Target, a YncE family protein from Streptomyces (possibly just one domain of it): MTPDGRRLYVTDQLGTVSVVDTATGKVTGGPIPVGWHPKDVAVSPDGRRAYVTGEGSDSLSVIDTSTNKVTDTIYVHQPTRIALTPDGRHAWITQFWGGLVWVIDF

Starting binder, a 122-residue nanobody: QVQLVESGGGSAQPGGSLRLSCAVSGSDFIVEYAGWFRQAPGKQRELVARIIRRDDSINYADSVKGRFTISRDNGWNTVYLQSNSLKPEDSAVYYCNVPALLPGLPIVRNYWGQGTQVTVSS

Modelled complex:
Amino acid sequence: MTPDGRRLYVTDQLGTVSVVDTATGKVTGGPIPVGWHPKDVAVSPDGRRAYVTGEGSDSLSVIDTSTNKVTDTIYVHQPTRIALTPDGRHAWITQFWGGLVWVIDF
Amino acid sequence: QVQLVESGGGSAQPGGSLRLSCAVSGSDFIVEYAGWFRQAPGKQRELVARIIRRDDSINYADSVKGRFTISRDNGWNTVYLQSNSLKPEDSAVYYCNVPALLPGLPIVRNYWGQGTQVTVSS
């Protein structure tokens, strides 16, 4: 969910993200193509980026929330959960197998 | 602690070539992949080329396919970007990025170099 509470970025299992207007419950954006088997979404503290873990494609997709386009794809092996630091400068991402955690400096 | 130092930047004419190097040093570590990124003034940093340790797969940005070649030494101590057929659009600061697993921790952390300037005259 964006920090202003107005938009929700929702994954589907087919590799897209939809944007839902929280006031109306209607889809207002997407489908945004992301990596295979998206597992989690985190929105930056400033609301300008959304990050999507694509477990099946070894990817972290970076979405510009003003355009709803993927602007960067970062390699992360089998990413599942994502959490951002409060300043939005780092992501902590769990790997599905092997018990590893990835720390991505943006 | 892992340190990355880029070198090999400079000026080139259109159609020219430069070979960029990224020296990777530090304590015992295992590289997960190595990548070259670039950033022109006022633009976002973009991936140029990446090579993944797990399977040696290589990805190139569409804008550099057929012109740039990423490679590495056997020990992953140096990563190269051979940049041929250079265009003015290739002018940028080029950064090396290396996610690495440090011994004793279940954490992979990415590291960035300080960058090397590539300038292609128009």
């Amino acid at each position: 969910m964006t920090p202003d509470g107005r938009r929700l970025y929702v994954t589907d299992q087919l590799g897209t993200v939809s944007v839902v207007d929280t006031a109306t419950g209607k889809v207002t954006g997407g489908p945004i193509p992301v990596g295979w088997h998206p597992k989690d979404v985190a929105v930056s503290p400033d609301g300008r980026r959304a990050y999507v873990t694509g477990e099946g494609s070894d990817s972290l997709s970076v979405i510009d929330t003003s355009t709803n386009k993927v602007t960067d794809t970062i390699y992360v092996h089998q990413p599942t959960r994502i959490a951002l630091t409060p300043d939005g400068r780092h992501a902590w991402i769990t790997q599905f197998w092997g018990g590893l955690v990835w720390v991505i400096d943006f | 602690q892992v340190q990355l130092v880029e070198s090999g930047g400079g000026s080139a004419q259109p159609g020219g070539s430069l070979r960029l190097s990224c020296a990777v040093s530090g304590s015992d570590f295992i590289v997960e992949y190595a990548g070259w990124f670039r950033q022109a003034p006022g633009k976002q940093r973009e991936l140029v080329a990446r090579i993944i340790r797990r399977d040696d797969s290589i990805n190139y940005a569409d804008s550099v396919k057929g012109r740039f070649t990423i490679s590495r030494d056997n020990g992953w101590n140096t990563v190269y970007l051979q940049s041929n057929s250079l265009k003015p659009e290739d002018s940028a600061v080029y950064y090396c990025n290396v996610p690495a697993l440090l011994p004793g921790l279940p954490i992979v952390r990415n590291y960035w170099g300080q960058g090397t300037q590539v300038t292609v005259s128009s």

The site centres on a target strand running from Leu100 to Asp105. The nanobody's CDR3 lies alongside it, making backbone hydrogen bonds to the target's Val101 and Val103 and packing against Trp102. Next door, CDR1 and CDR2 cover the target's Tyr75 and His77. Numbering is sequential along each chain and follows no antibody scheme. All structures and binding changes here are computed, with nothing measured in the lab.

Each variant is compared with the parent sequence, meaning the best design so far. Substituted residues always belong to the nanobody, and the partners they touch belong to the target.

The first variant changes tyrosine 33 to asparagine, arginine 54 to proline and arginine 109 to serine. Tyr33 (CDR1) rests on Tyr75, Arg54 (CDR2) on His77, and Arg109 (CDR3) lies against Val103 while forming a salt bridge with Asp105. The predicted complex is much looser than the parent's, with no reliable pose. Shortening side chains across all three loops probably removes too much contact.

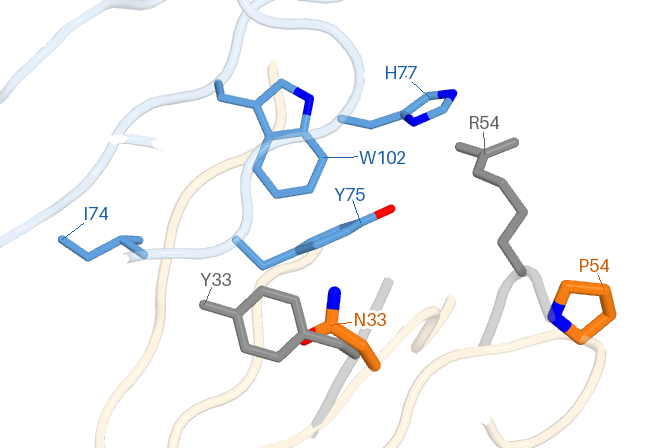
Tyrosine 33 to asparagine and arginine 54 to proline, overlaid on the parent's pose near the target's Tyr75 and His77, with old side chains gray, new ones orange and target residues blue. Throughout, dashed lines are the polar contacts of just the one model drawn; the description keeps to bonds found in a majority of the models.

Next come tyrosine 33 to phenylalanine, leucine 101 to isoleucine and asparagine 110 to glutamate. Tyr33 contacts Tyr75, while Leu101 in CDR3 only grazes Leu100. Asn110, also in CDR3, pairs with the Val103 backbone, packs against Ile104 and Asp105, and hydrogen-bonds to the Asp105 backbone. With these substitutions, the complex is expected to be far less stable, and its geometry is uncertain. Two changes are conservative, so one suspect is the new carboxylate beside the target's Asp105.

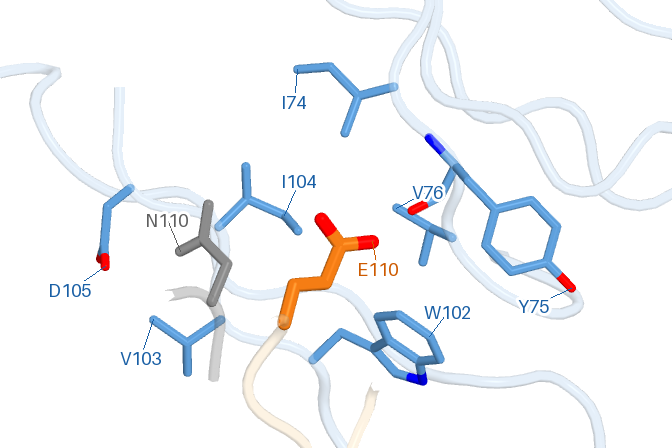
Asparagine 110 to glutamate, with the target's Val103, Ile104 and Asp105.

Another variant combines leucine 102 to isoleucine, isoleucine 107 to glutamate and arginine 109 to tyrosine, all in CDR3. Leu102 has no lasting partner, Ile107 brushes Trp92, Val101 and Val103, and Arg109 holds the Asp105 salt bridge. Incorporating these is predicted to reduce affinity sharply. No dependable pose emerges, but burying glutamate against those nonpolar target residues would plausibly be costly.

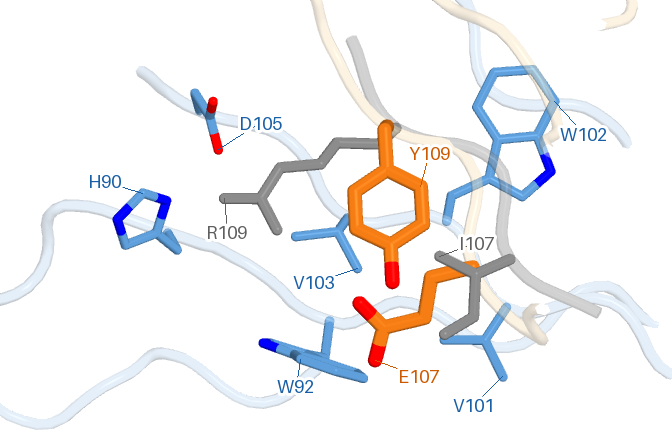
Isoleucine 107 to glutamate and arginine 109 to tyrosine, overlaid on the parent's pose near the target's Trp92, Val103 and Asp105.

Now take arginine 50 to glycine, leucine 101 to aspartate and arginine 109 to leucine. Arg50 in CDR2 leans on Tyr75, Leu101 skims Leu100, and Arg109 meets Val103 and Asp105. The prediction places this variant far below the parent, without a settled binding mode. Losing two arginines and gaining an aspartate may suit this partly acidic site poorly.

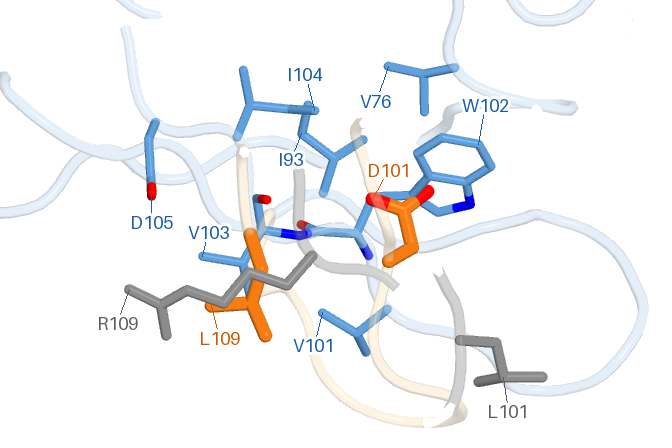
Leucine 101 to aspartate and arginine 109 to leucine, overlaid on the parent's pose near the target's Trp102, Val103 and Asp105.

Leucine 102 to isoleucine and isoleucine 107 to glutamate return, this time with proline 106 to arginine. Pro106 in CDR3 makes a backbone hydrogen bond with Val101, whereas Leu102 and Ile107 touch little. The modelled binding is looser than the parent's, though the drop is less severe than in the earlier variants. The pose is again unreliable, and the glutamate facing a nonpolar patch remains a reasonable suspect.

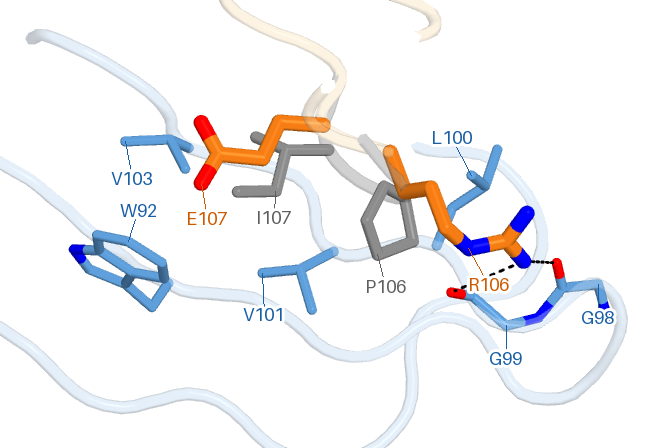
Proline 106 to arginine and isoleucine 107 to glutamate, with the target's Trp92, Leu100 and Val101.

The next pair is leucine 101 to aspartate and isoleucine 107 to lysine, at positions that lightly touch Leu100 and the Trp92 patch, respectively. Assuming both, the predicted complex is much less stable and has no trustworthy pose. Each puts a charge where a hydrophobic side chain sits, which suggests that even light contacts can be selective about chemistry.

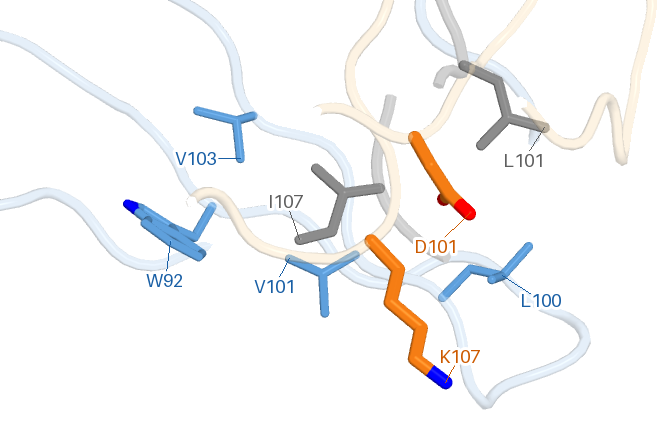
Isoleucine 107 to lysine and leucine 101 to aspartate, with the target's Trp92, Leu100, Val101 and Val103.

Then proline 106 to arginine is paired with valine 108 to isoleucine. Pro106 bonds to the Val101 backbone, and Val108, in the middle of the paired CDR3 stretch, bonds to the backbones of Val101 and Val103 and packs on Trp102. These substitutions are predicted to boost affinity, so this becomes the parent sequence.

The backbone pairing survives. Arg106 adds a hydrogen bond to the Gly98 backbone, and both new side chains contact Leu100. Isoleucine keeps valine's strand-friendly branching while reaching a little farther, so the pair probably builds on an existing fit, though their shares cannot be separated. In this model, the nanobody's Arg54 also hydrogen-bonds to His77, Ile107 settles on Val103, and Arg109 lacks its salt bridge.

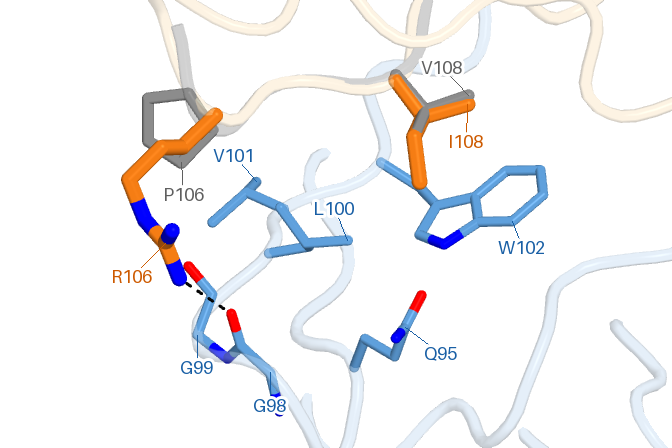
Valine 108 to isoleucine and proline 106 to arginine, with the target's Gly98, Leu100, Val101 and Trp102.

On that parent, the next variant has arginine 54 to tyrosine, arginine 109 to tyrosine and asparagine 110 to arginine. The outgoing residues contact His77, Val103 and the stretch from Val103 to Asp105, respectively. The computed result falls far below the parent, with no convincing pose. CDR2 and CDR3 are disturbed together, so the cause is hard to locate.

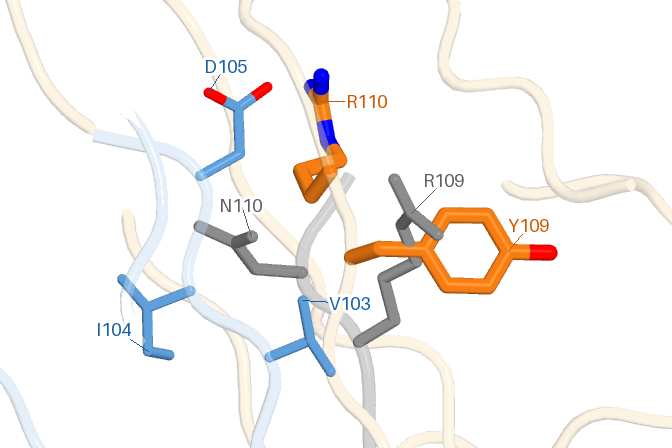
Asparagine 110 to arginine and arginine 109 to tyrosine, overlaid on the parent's pose near the target's Val103, Ile104 and Asp105.

Consider arginine 54 to histidine, proline 99 to valine and asparagine 110 to threonine. Arg54 bonds to His77, Pro99 in CDR3 sits on Trp102, and Asn110 holds the Asp105 end of the strand. Binding is predicted to be much looser, and the nanobody cannot be placed with confidence. Histidine lacks arginine's reach, and threonine may not reproduce asparagine's hydrogen bonding.

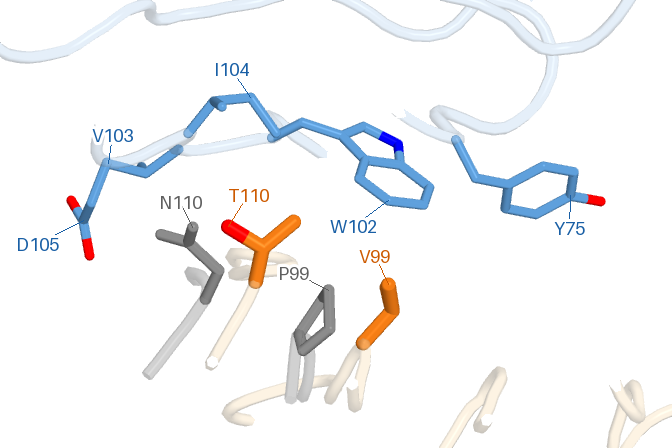
Asparagine 110 to threonine and proline 99 to valine, with the target's Trp102, Ile104 and Asp105.

Arginine 54 to tyrosine and asparagine 110 to arginine appear again, alongside isoleucine 107 to leucine. That alters the contacts at His77, around Asp105 and at Val103. The complex is expected to be far less stable, and it has no well-defined pose. Leucine keeps position 107 hydrophobic, although its different branching could fit less well.

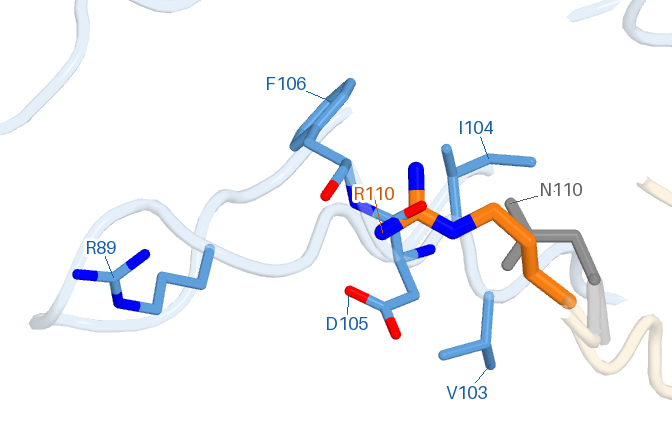
Asparagine 110 to arginine, overlaid on the parent's pose near the target's Ile104, Asp105 and Phe106.

The following variant carries only arginine 54 to tyrosine and asparagine 110 to arginine, replacing the residues that hydrogen-bond to His77 and Asp105. Predicted affinity drops steeply, again without a reliable pose. So this pair is enough for a large loss on this parent, but the result does not say which member is responsible.

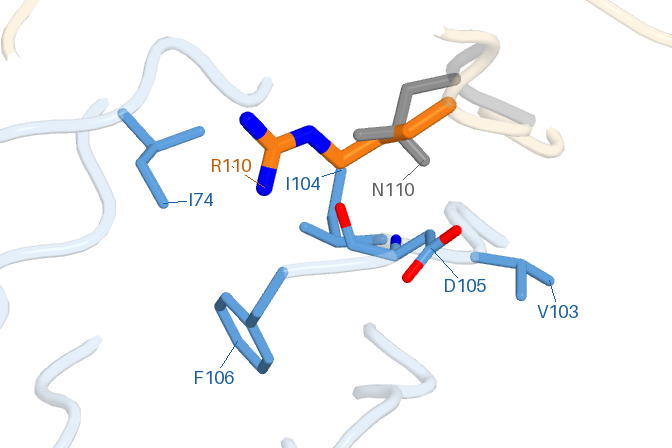
Asparagine 110 to arginine, overlaid on the parent's pose near the target's Ile74, Ile104 and Asp105.

Next are arginine 54 to glutamate, arginine 109 to glutamate and asparagine 110 to arginine, where the old side chains meet His77, Val103 and Asp105, respectively. The model ranks this far below the parent and leaves the pose unresolved. Two charge reversals could be to blame, especially with position 109 so near the target's Asp105.

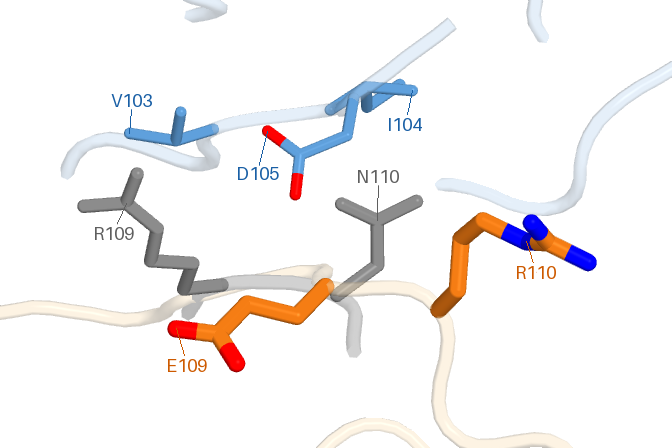
Asparagine 110 to arginine and arginine 109 to glutamate, with the target's Val103, Ile104 and Asp105.

Proline 99 to methionine comes with asparagine 110 to lysine. Pro99 contacts Trp102, and Asn110 lies along Val103, Ile104 and Asp105. The prediction is for much looser binding, with no credible pose. Two flexible chains may replace compact residues poorly, and a positive charge near the target's Asp105 is apparently not enough to compensate.

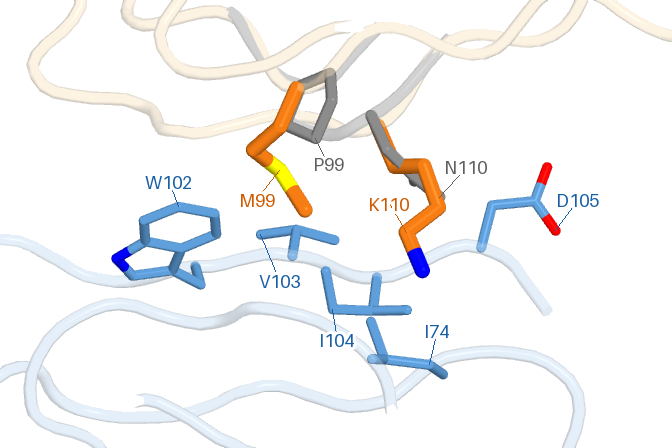
Asparagine 110 to lysine and proline 99 to methionine, overlaid on the parent's pose near the target's Trp102, Ile104 and Asp105.

Another set is tyrosine 33 to asparagine, isoleucine 107 to threonine and arginine 109 to glycine. Tyr33 packs against Tyr75, and the other two against Val103. With these, the modelled complex is far less stable and its arrangement is unclear. All three give up packing surface, and glycine probably also loosens the paired stretch of CDR3.

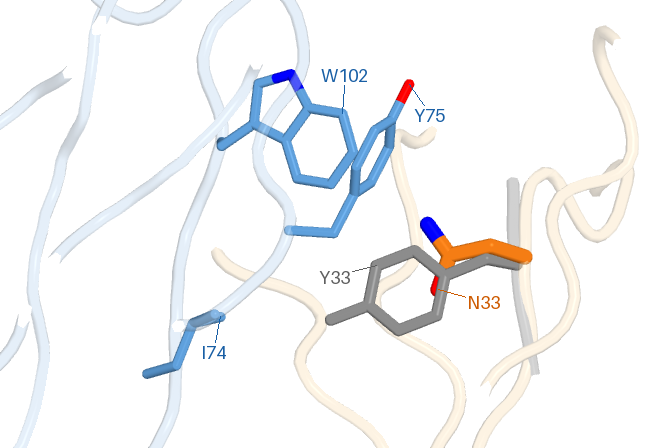
Tyrosine 33 to asparagine, overlaid on the parent's pose near the target's Ile74, Tyr75 and Trp102.

Now combine proline 99 to phenylalanine, arginine 109 to tyrosine and asparagine 110 to arginine. Pro99 touches Trp102, Arg109 touches Val103, and Asn110 spans Val103 to Asp105. Incorporating them is predicted to raise affinity greatly, and this variant becomes the parent sequence.

Phe99 reaches both Trp102 and Ile104, while Tyr109 keeps the Val103 packing. Arg110 retains only the hydrogen bond to the Asp105 backbone, with no salt bridge. Elsewhere, the nanobody's Ile107 now packs on Trp92 and its Arg54 forms a salt bridge with Asp58. Its Glu32, Arg50 and Ile108 lose contact with Trp102, Tyr75 and Leu100, respectively.

A rigid aromatic ring spanning two hydrophobic target residues is an attractive explanation, but it is never tested alone. Tyr109 and Arg110 also occur together in an earlier losing variant, which has Pro99 and Tyr54, so their value appears to depend on context.

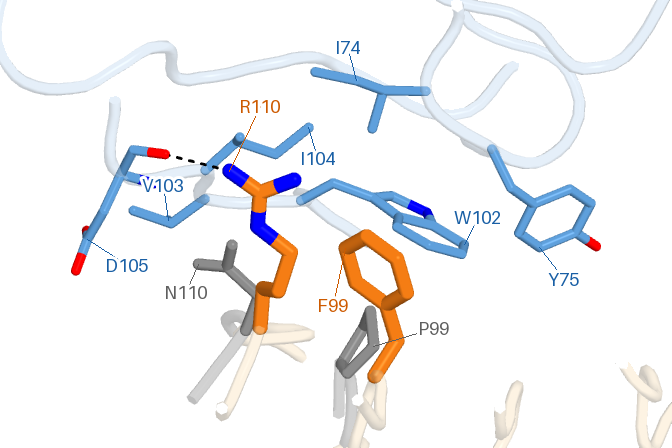
Asparagine 110 to arginine and proline 99 to phenylalanine, with the target's Trp102, Ile104 and Asp105.

From here, the next variant changes isoleucine 52 to methionine and isoleucine 108 to tryptophan. Ile52 in CDR2 rests on Tyr75, while Ile108 pairs with the backbone of Val101 and Val103 and contacts Trp102. The prediction puts it far below the parent, with no dependable pose. Tryptophan may be too bulky to let the two backbones meet.

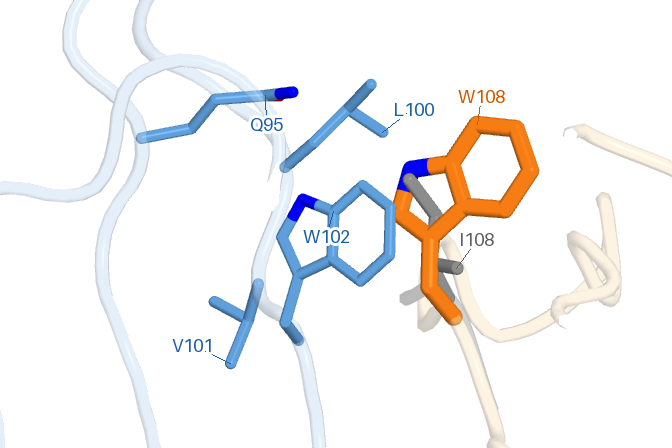
Isoleucine 108 to tryptophan, with the target's Leu100, Val101 and Trp102.

Then come arginine 54 to tyrosine and arginine 106 back to proline. Arg54 engages Asp58 and His77, and Arg106 touches Gly98, Leu100 and Val101. The modelled binding is looser than the parent's. Tyr54 still packs on His77 but makes neither the salt bridge nor the hydrogen bond. Pro106 keeps the Leu100 and Val101 contacts but loses the bond to Gly98. Since the packing survives, those missing polar interactions are the likely cost.

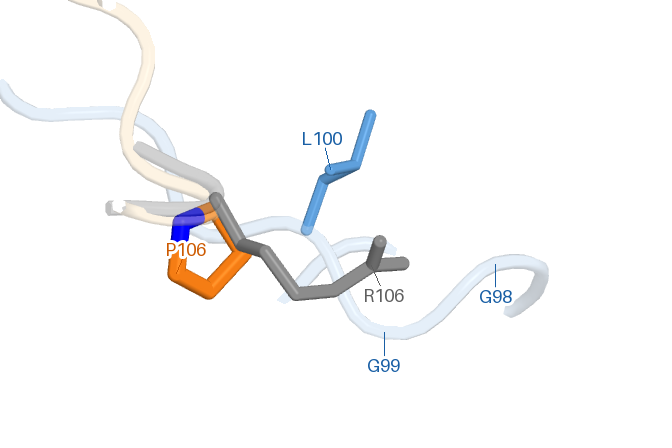
Arginine 106 to proline, with the target's Gly98, Gly99 and Leu100.

Tyrosine 33 to isoleucine is tried with isoleucine 107 to phenylalanine, replacing the residues on Tyr75 and Trp92. The complex is expected to be much less stable. Yet Ile33 keeps Tyr75 and adds Trp102, while Phe107 keeps Trp92 and adds Val101. The contacts do not explain the loss, and touching more residues need not mean fitting better.

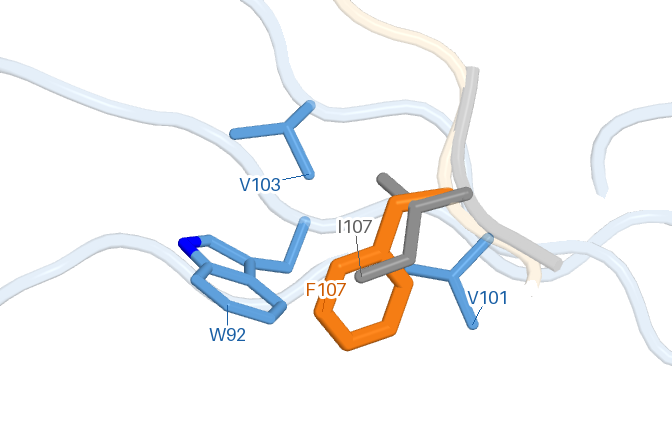
Isoleucine 107 to phenylalanine, with the target's Trp92, Val101 and Val103.

Take also isoleucine 52 to tryptophan, arginine 106 to isoleucine and isoleucine 107 to leucine. Ile52 contacts Tyr75, Arg106 spans Gly98, Leu100 and Val101, and Ile107 contacts Trp92. Predicted affinity falls sharply. Trp52 stays on Tyr75, Leu107 spreads over Trp92, Val101 and Val103, and the nanobody's Arg50 and Ile108 regain Tyr75 and Leu100. Ile106, however, keeps only the Val101 backbone bond. Losing arginine's other contacts may contribute, though it need not account for the whole drop.

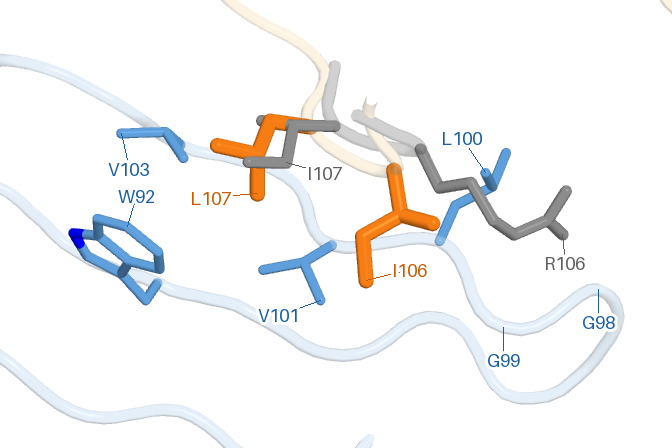
Arginine 106 to isoleucine and isoleucine 107 to leucine, with the target's Trp92, Gly98, Leu100 and Val101.

The best design overall carries proline 99 to phenylalanine, proline 106 to arginine, valine 108 to isoleucine, arginine 109 to tyrosine and asparagine 110 to arginine, all in CDR3. It is predicted to bind far better than the starting nanobody, although confidence in its interface is only moderate.

Final sequence: QVQLVESGGGSAQPGGSLRLSCAVSGSDFIVEYAGWFRQAPGKQRELVARIIRRDDSINYADSVKGRFTISRDNGWNTVYLQSNSLKPEDSAVYYCNVFALLPGLRIIYRYWGQGTQVTVSS

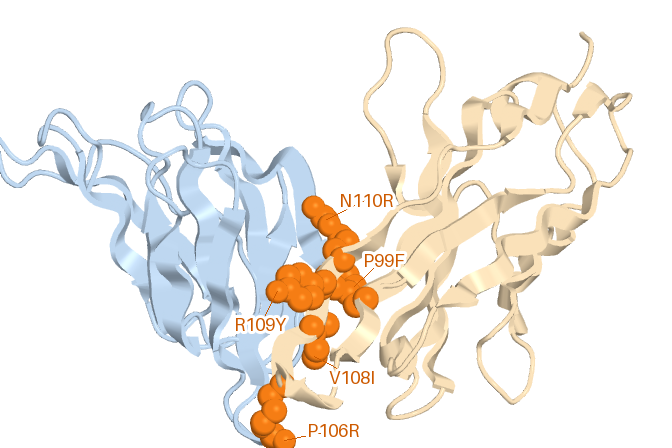
The whole final complex, with the target pale blue, the binder pale orange and side chains that differ from the start as orange spheres.

For this target, the predictions favor a CDR3 whose backbone pairs with Val101 and Val103 through nanobody positions 106 and 108. Around that pairing, they favor an aromatic ring at 99 over Trp102 and Ile104, arginine at 106 reaching Gly98, and compact branched hydrophobes at 107 and 108 against Trp92 and Trp102. Tyrosine at 109 covers Val103 and arginine at 110 bonds to the Asp105 backbone, but they improve the prediction only in the company of Phe99 and Arg54.

Outside CDR3, the predictions favor keeping Tyr33 and Ile52 on the target's Tyr75, and Arg54 against His77 and Asp58. They disfavor charges at nanobody positions 101 and 107, acidic residues near the target's Asp105, and bulky rings at 52, 107 or 108. Every variant changes several residues, so these preferences are firmer as combinations than as rules for single positions.